# Nanobody swaps against a CDI immunity protein

The target is a CDI immunity protein domain-containing protein from Gammaproteobacteria, possibly just one domain of it. Its site is mostly helical, with hydrophobic side chains beside acidic ones and bordering loops.

Target sequence: MKIEDLAFIASKSNNMERDITEYCEQYLCTPPECLNQLTLHVAENYHTGKYSYEFSDEVVNLVFGHMTDDFILDHTVGNTLPEPAFSIYLAFDSGEYQRRSDADTVCPIKKYTDPEIALILEEYKGT

Starting nanobody: EVQLVESGGGTVQPGGSLRLSCEVSGTDFLLNRLGWDRQAPGKQRELVATINALGLTLYADSVKGRFAISRDKDKNTVYLEMNNLKPEDTAVYYCDVEYYDFSTKRLGDSWGQGTQVTVSS

Here is the predicted structure of the unmutated complex.
């Protein structure tokens, strides 16, 4: 199973726990590491135009739904969530709604999602 | 649920500086995005600056190079340093936080009552 297959499953499913577990067994990684790899893959392909906002947002919304599951939290410390997975989710979430502080013609995706994704990728691609 | 305490507003002359503070308190939450909005008389409320959990910042074009947002994670406090203030910066400034609530497993928002900044000669 490749990371691209996991992204497709996430976009079409309402639960991906088994798929995360299988990916982690295949690549010898932890569930939080899988979520980080998946969301970085989505962010990169969104940034280059290969993935639409809608596809990307569907994937990261399902990922967010799992972030507080026991099989994820068993691999975290304290009151934390996986990063950069959580920040990538928040970047896409910020594009889902119009702000009261913005004019009706403002696109929240262009104003909030796109700059945050670019900044996150700059931080994590250099490592 | 979180509580916010804002401070640092006031009146200054053009070219002056102010520093706004917002202290966030509560239990069982994770601060995701902190920021400042402002609303001038007769204008819509607008985003001024945000800082996310990774420390990445975003500014409105009208304040870039003059304002700086920062956070102190030990105190759960966000700051807005406002330099080279102009009359058009006159507004009520609101602290705005987005957080994750571990008890409800949901995102939440909160904002302060606002603090007045007046720039006049």
């Amino acid at each position: 199973m490749k990371i691209e297959d996991l992204a497709f499953i996430a976009s079409k499913s309402n639960n991906m726990e088994r798929d995360i577990t299988e990916y982690c067994e295949q690549y010898l990684c932890t569930p939080p590491e899988c979520l980080n790899q998946l969301t970085l893959h989505v962010a990169e392909n969104y940034h280059t135009g290969k993935y639409s906002y809608e596809f990307s947002d569907e994937v990261v919304n399902l990922v967010f739904g799992h972030m507080t599951d026991d099989f994820i939290l068993d691999h975290t410390v304290g009151n934390t969530l996986p990063e950069p997975a959580f920040s990538i989710y928040l970047a896409f979430d910020s594009g889902e709604y119009q702000r009261r502080s913005d004019a009706d013609t403002v696109c929240p995706i262009k104003k909030y999602t796109d700059p945050e994704i670019a900044l996150i990728l700059e931080e994590y691609k250099g490592t | 649920e979180v509580q916010l305490v804002e401070s640092g507003g006031g009146t200054v002359q053009p070219g002056g500086s102010l520093r706004l503070s917002c202290e966030v308190s509560g239990t069982d939450f994770l601060l995701n995005r902190l920021g400042w909005d402002r609303q001038a008389p007769g204008k819509q409320r607008e985003l001024v600056a945000t800082i996310n959990a990774l420390g990445l910042t975003l500014y409105a074009d009208s304040v870039k190079g003059r304002f700086a947002i920062s956070r102190d994670k030990d105190k759960n406090t966000v700051y807005l340093e406002m330099n080279n203030l102009k009359p058009e910066d006159t507004a009520v400034y609101y602290c705005d936080v987005e957080y994750y609530d571990f008890s409800t497993k949901r995102l939440g928002d909160s904002w302060g009552q606002g603090t007045q900044v007046t720039v006049s000669s």

All structures and binding effects here are computed, not measured. Numbering is sequential along each chain, rather than by an antibody scheme. Swaps are always in the binder, and each variant is compared with the parent, the best design so far.

## L54Y/F102I

Binder L54, in CDR2, touches target E83, S87 and Y124. Binder F102, in CDR3, meets target loop residues N79, T80 and L81. Is this variant likely to gain or lose affinity?

Prediction: Likely to lose a great deal. The model cannot place it reliably. Tyrosine may crowd the helices, or isoleucine may cover the loop poorly.

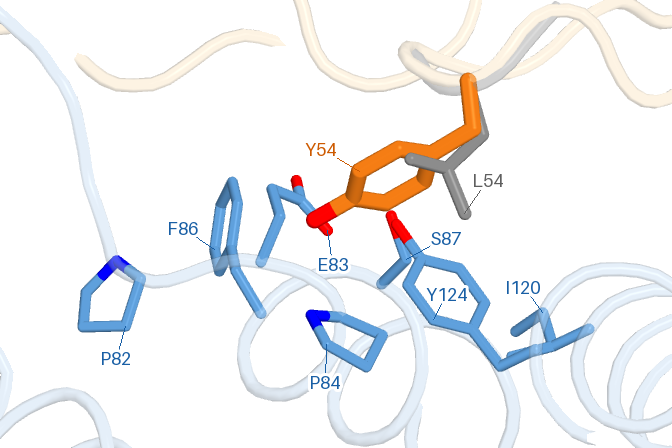
L54Y overlaid on the parent's pose near target E83, S87 and Y124, with the old side chain gray, the new orange and target residues blue. In every panel, a dashed line is a polar contact in that particular model; only those that persist from model to model count as bonds in the text.

## N32W/F102Q

Binder N32, in CDR1, rests against target F86 and L90, while binder F102 lies along target N79 to L81. Is this a gain-of-affinity pair?

Prediction: No, it sharply reduces modelled affinity. No dependable pose emerges. Tryptophan may be too bulky, and glutamine gives up an aromatic surface.

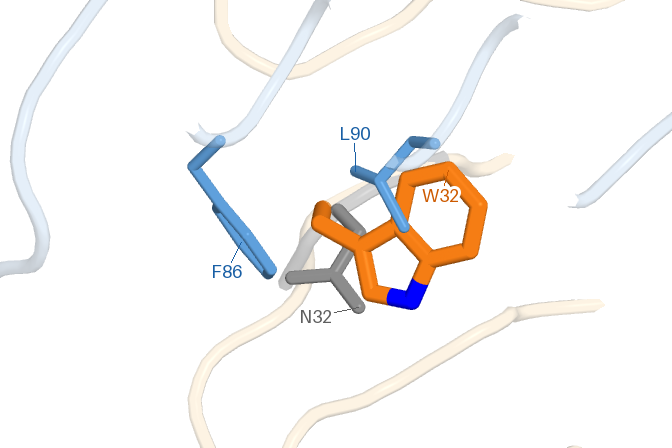
N32W overlaid on the parent's pose beside target F86 and L90.

## L54Y/E98N

Binder L54 contacts target E83, S87 and Y124, and binder E98, in CDR3, sits near the like charge of target D93. In the model, do these swaps tighten or loosen the complex?

Prediction: They loosen it, and the pose is uncertain. Removing a repulsion should help, so suspicion falls on L54Y, though it is never tried alone.

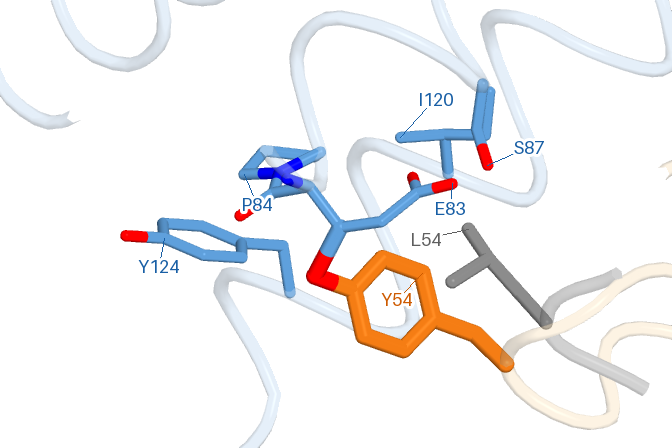
L54Y among target E83, P84, S87, I120 and Y124.

## Y100G/L107A

In CDR3, binder Y100 touches target F64, T68 and L81, and binder L107 touches target F64, Y89 and L90. What is the expected outcome relative to the parent?

Prediction: Likely severely impaired, with no trustworthy placement. Both swaps remove bulk, probably leaving the hydrophobic patch around target F64 uncovered.

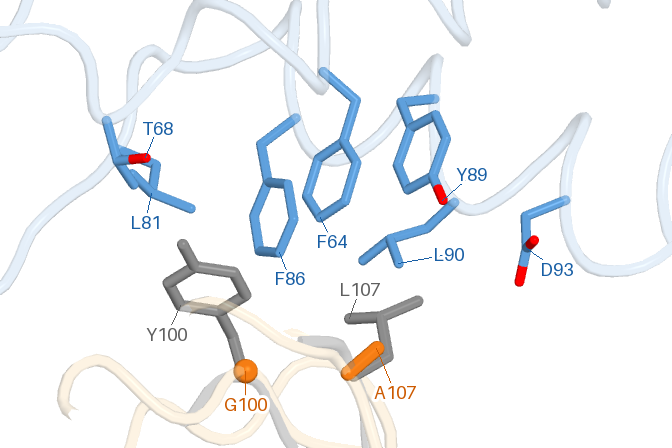
Y100G/L107A overlaid on the parent's pose near target F64, L81, Y89 and L90.

## N32D/L56M

Binder N32 meets target F86 and L90, and binder L56, in CDR2, meets target L119 and I120. Does the variant retain, exceed or fall short of the parent's binding?

Prediction: It falls short in the model. Binder D32 keeps only target L90, while binder M56 trades target I120 for P115 and E116. Binder E98 no longer lies near target D93, but new charge beside hydrophobic residues, or poorer packing at 56, may outweigh that relief.

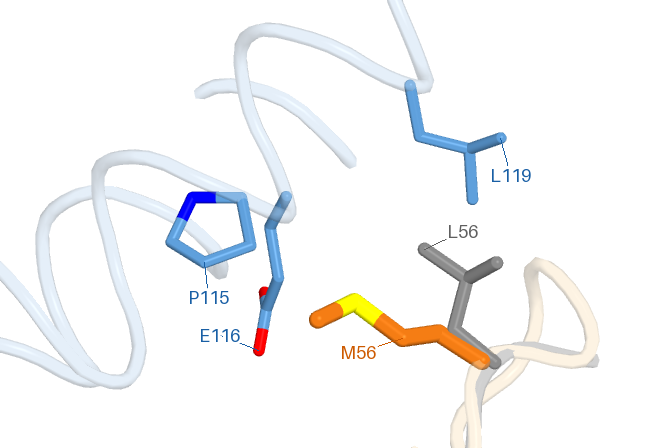
L56M by target P115, E116 and L119, with the parent overlaid on the new pose.

## L58V/Y100N

Binder L58, in CDR2, has no consistent target contact, whereas binder Y100 covers target F64, T68 and L81. Is affinity likely to rise or fall?

Prediction: Likely to fall steeply. The model settles on no reliable complex. A small polar asparagine over a largely hydrophobic patch is the more plausible cause.

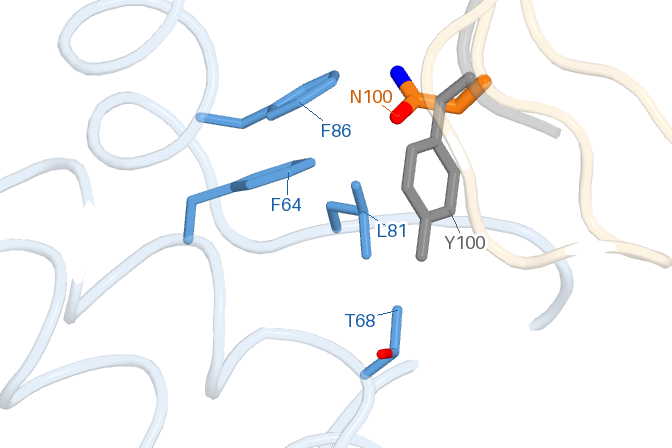
Y100N overlaid on the parent's pose near target F64, T68, L81 and F86.

## L54W/L56V

Binder L54 lies against target E83, S87 and Y124, and binder L56 against target L119 and I120. Do these swaps bring a gain in affinity?

Prediction: No, computed affinity drops greatly, and the pose is unresolved. As with tyrosine, a large ring may not fit at 54, and valine may be too short at 56.

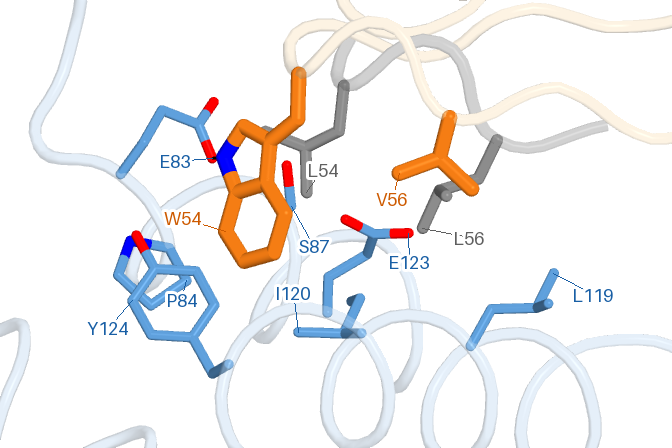
L54W/L56V near target E83, S87, L119, I120 and Y124.

## L30Y/N52M

Binder L30, in CDR1, touches target L81 and F86, while binder N52, in CDR2, only grazes target E116. Does the modelled complex tighten or loosen?

Prediction: It tightens, and this variant becomes the parent. Binder Y30 keeps both contacts, adds target T80 and hydrogen-bonds to target E83. Binder M52 reaches target I120, and binder E98 is no longer close to target D93. Tyrosine seems suited to this mixed surface, offering a ring and a hydroxyl, though either swap could contribute.

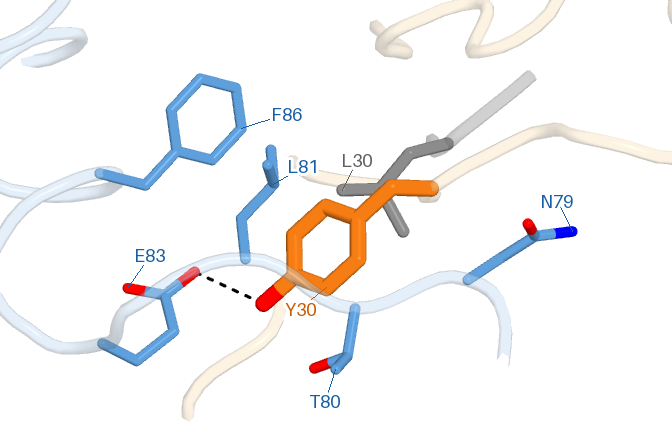
L30Y beside target T80, L81, E83 and F86.

## N32S/L56K/L58N

In the new parent, binder N32 touches target F86 and L90, binder L56 touches target L119, I120 and E123, and binder L58 touches target L119. How is binding expected to compare?

Prediction: Likely much impaired. The pose shifts, and none of the new residues holds a steady contact. Binder R33 loses its salt bridge to target E116 and its hydrogen bond to the target L90 backbone, and binder M52 leaves target I120. Replacing both leucines with polar residues probably releases this helix.

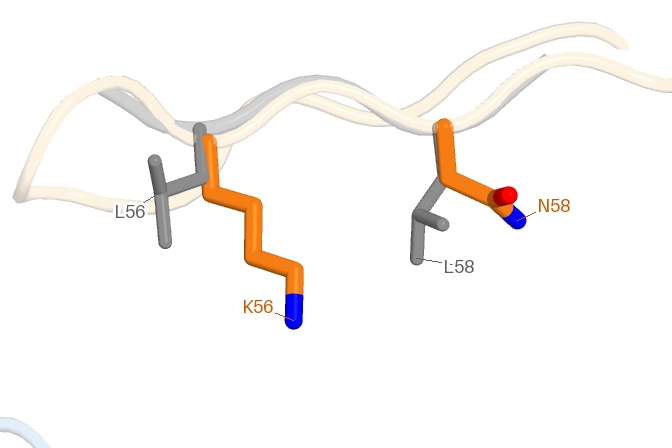
L56K/L58N with the parent overlaid on the new pose, and no target residue near enough to draw.

## Y30I/L56R

Binder Y30 spans target T80, L81, E83 and F86, hydrogen-bonding to E83. Binder L56 meets target L119, I120 and E123. Is the parent's binding retained, exceeded or not reached?

Prediction: Modelled binding falls far short. Binder I30 keeps only target F86. Binder R56 touches target P115 and L119 and forms a salt bridge with E116, but the pose shifts, binder R33 loses its bonds, and binder E98 nears target D93 again. The new ion pair and scattered contacts elsewhere apparently cannot repay these losses.

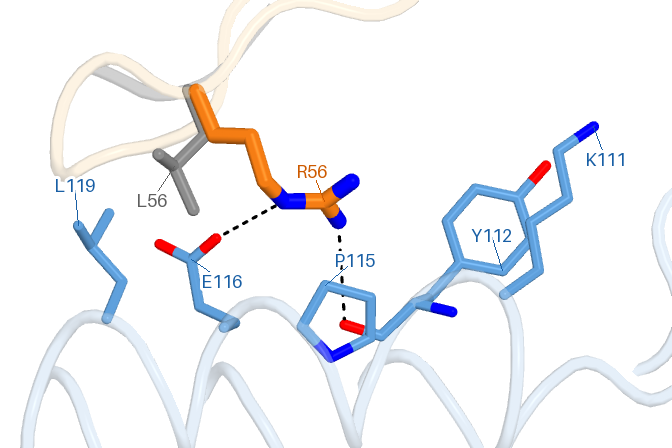
L56R near target P115, E116 and L119, with the parent overlaid on the new pose.

## N32T/Y100I

Binder N32 contacts target F86 and L90, and binder Y100 now contacts target F64, T68, L81 and F86. Is a gain or loss of affinity likely?

Prediction: Likely a loss. Binder T32 keeps both contacts, but binder I100 reaches only target F64. Despite gains in CDR2, binder Y30 lets go of target T80 and E83. Isoleucine, branching next to the backbone, may be the wrong shape for this patch.

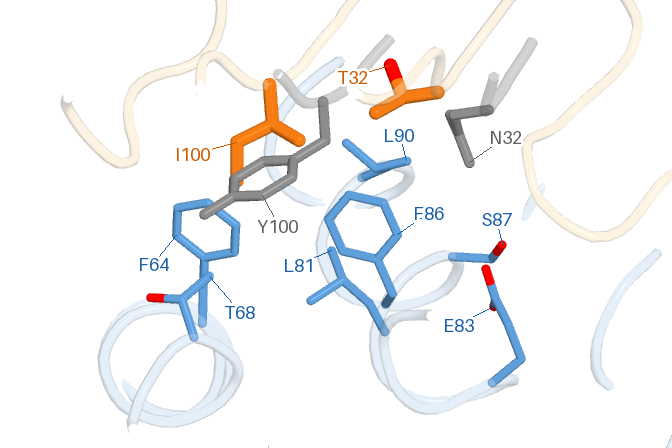
N32T/Y100I near target F64, T68, L81, F86 and L90.

## L58Q/E98I/Y100L

Binder L58 touches target L119, binder E98 has no stable partner, and binder Y100 covers target F64, T68, L81 and F86. Is this a gain-of-affinity combination?

Prediction: Yes, computed affinity improves greatly, making this the parent. Binder Q58 keeps target L119, binder I98 gains target L90, and binder L100 holds target F64, T68 and L81. Binder N32 adds hydrogen bonds to target E83 and S87, and binder L54 reaches target I120. Trading an acid for a hydrophobe and a ring for leucine may seat the binder more snugly, but no swap is isolated.

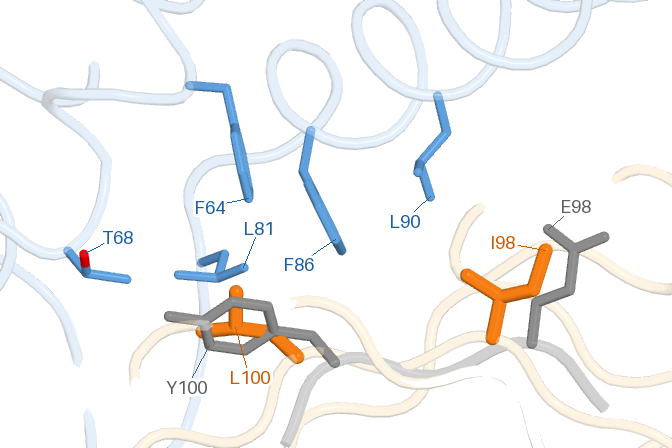
E98I/Y100L against target F64, T68, L81, F86 and L90.

## L34M/M52N

Binder L34, in CDR1, makes no lasting target contact, and binder M52 now just brushes target I120. In the model, is the complex tighter or looser?

Prediction: Tighter, so both swaps carry forward. Binder N52, the original residue, and binder Q58 now hydrogen-bond to target E116, while binder R33 loses its salt bridge there and its contact with target L90. The amides may serve this acid well. Binder M34 stays off the target, so contacts cannot explain any part it plays.

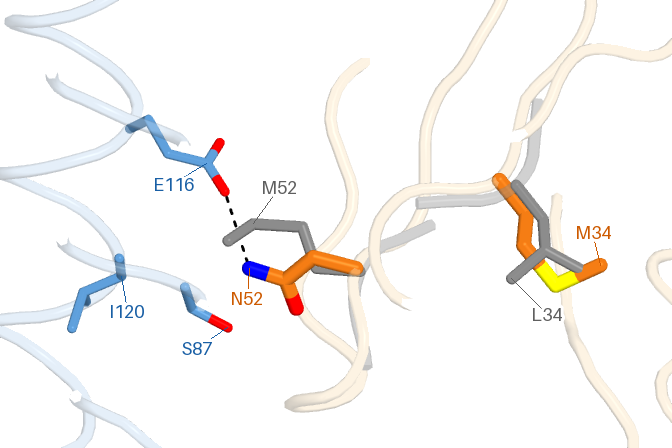
L34M/M52N with target S87, E116 and I120.

## L56I/L100G/F102Y

Binder L56 meets target L119, I120 and E123, binder L100 meets target F64, T68 and L81, and binder F102 meets target T68, L73, N79 and L81. What binding outcome is expected?

Prediction: Likely far weaker than the parent, without a credible pose. Glycine again empties position 100, which could suffice, so the two conservative swaps cannot be judged separately.

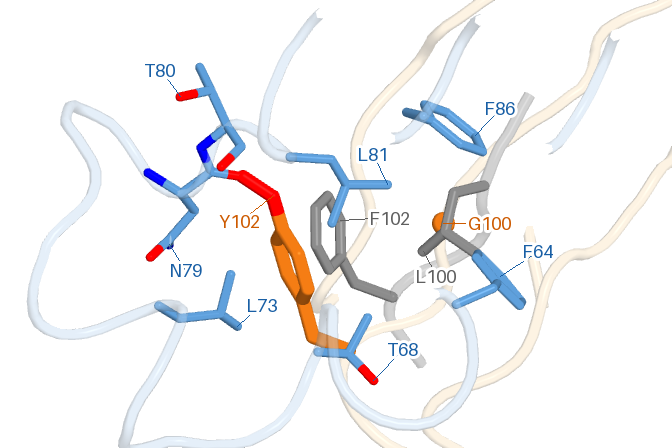
L100G/F102Y near target F64, T68, L73, N79 and L81.

## Y30R/L100D

Binder Y30 lies over target T80, L81 and F86 and bonds to E83, while binder L100 covers target F64, T68 and L81. Does the variant match, exceed or fall short of the parent?

Prediction: It falls far short in the model, which cannot position it with confidence. Both swaps put charge against hydrophobic surface, where shedding water is probably too costly.

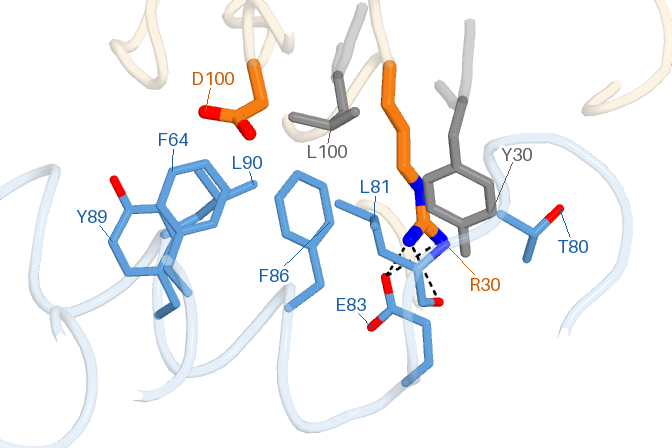
Y30R/L100D near target F64, L81, E83 and F86.

## What the predictions favor

The best design is the L34M/M52N variant, which differs from the start by L30Y/L34M/L58Q/E98I/Y100L. It is predicted to bind far better, with a confidently modelled interface.

Final sequence: EVQLVESGGGTVQPGGSLRLSCEVSGTDFYLNRMGWDRQAPGKQRELVATINALGLTQYADSVKGRFAISRDKDKNTVYLEMNNLKPEDTAVYYCDVIYLDFSTKRLGDSWGQGTQVTVSS

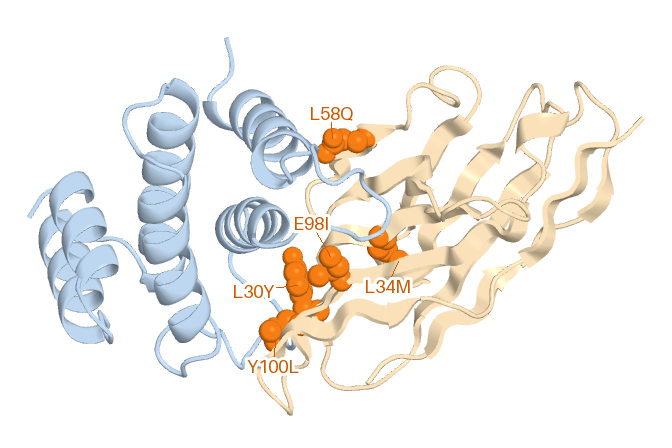
The final complex, with the target pale blue, the binder pale orange and side chains changed from the start as orange spheres.

The predictions favor hydrophobic cover from CDR3: binder I98, L100, F102 and L107 together span target F64, L73, L81, F86, Y89 and L90. In CDR2, they favor leucines at 54 and 56, against the surface around target L119, I120 and Y124.

For the target's acids, they favor neutral hydrogen-bond donors: binder Y30 and N32 for target E83, and binder N52 and Q58 for target E116.

Disfavored variants carry large rings at binder 32 or 54, charges at 30, 32, 56 or 100, glycine, asparagine or isoleucine at 100, or replacements for F102 or L107. Because swaps always come in groups, these preferences remain inferences about individual positions.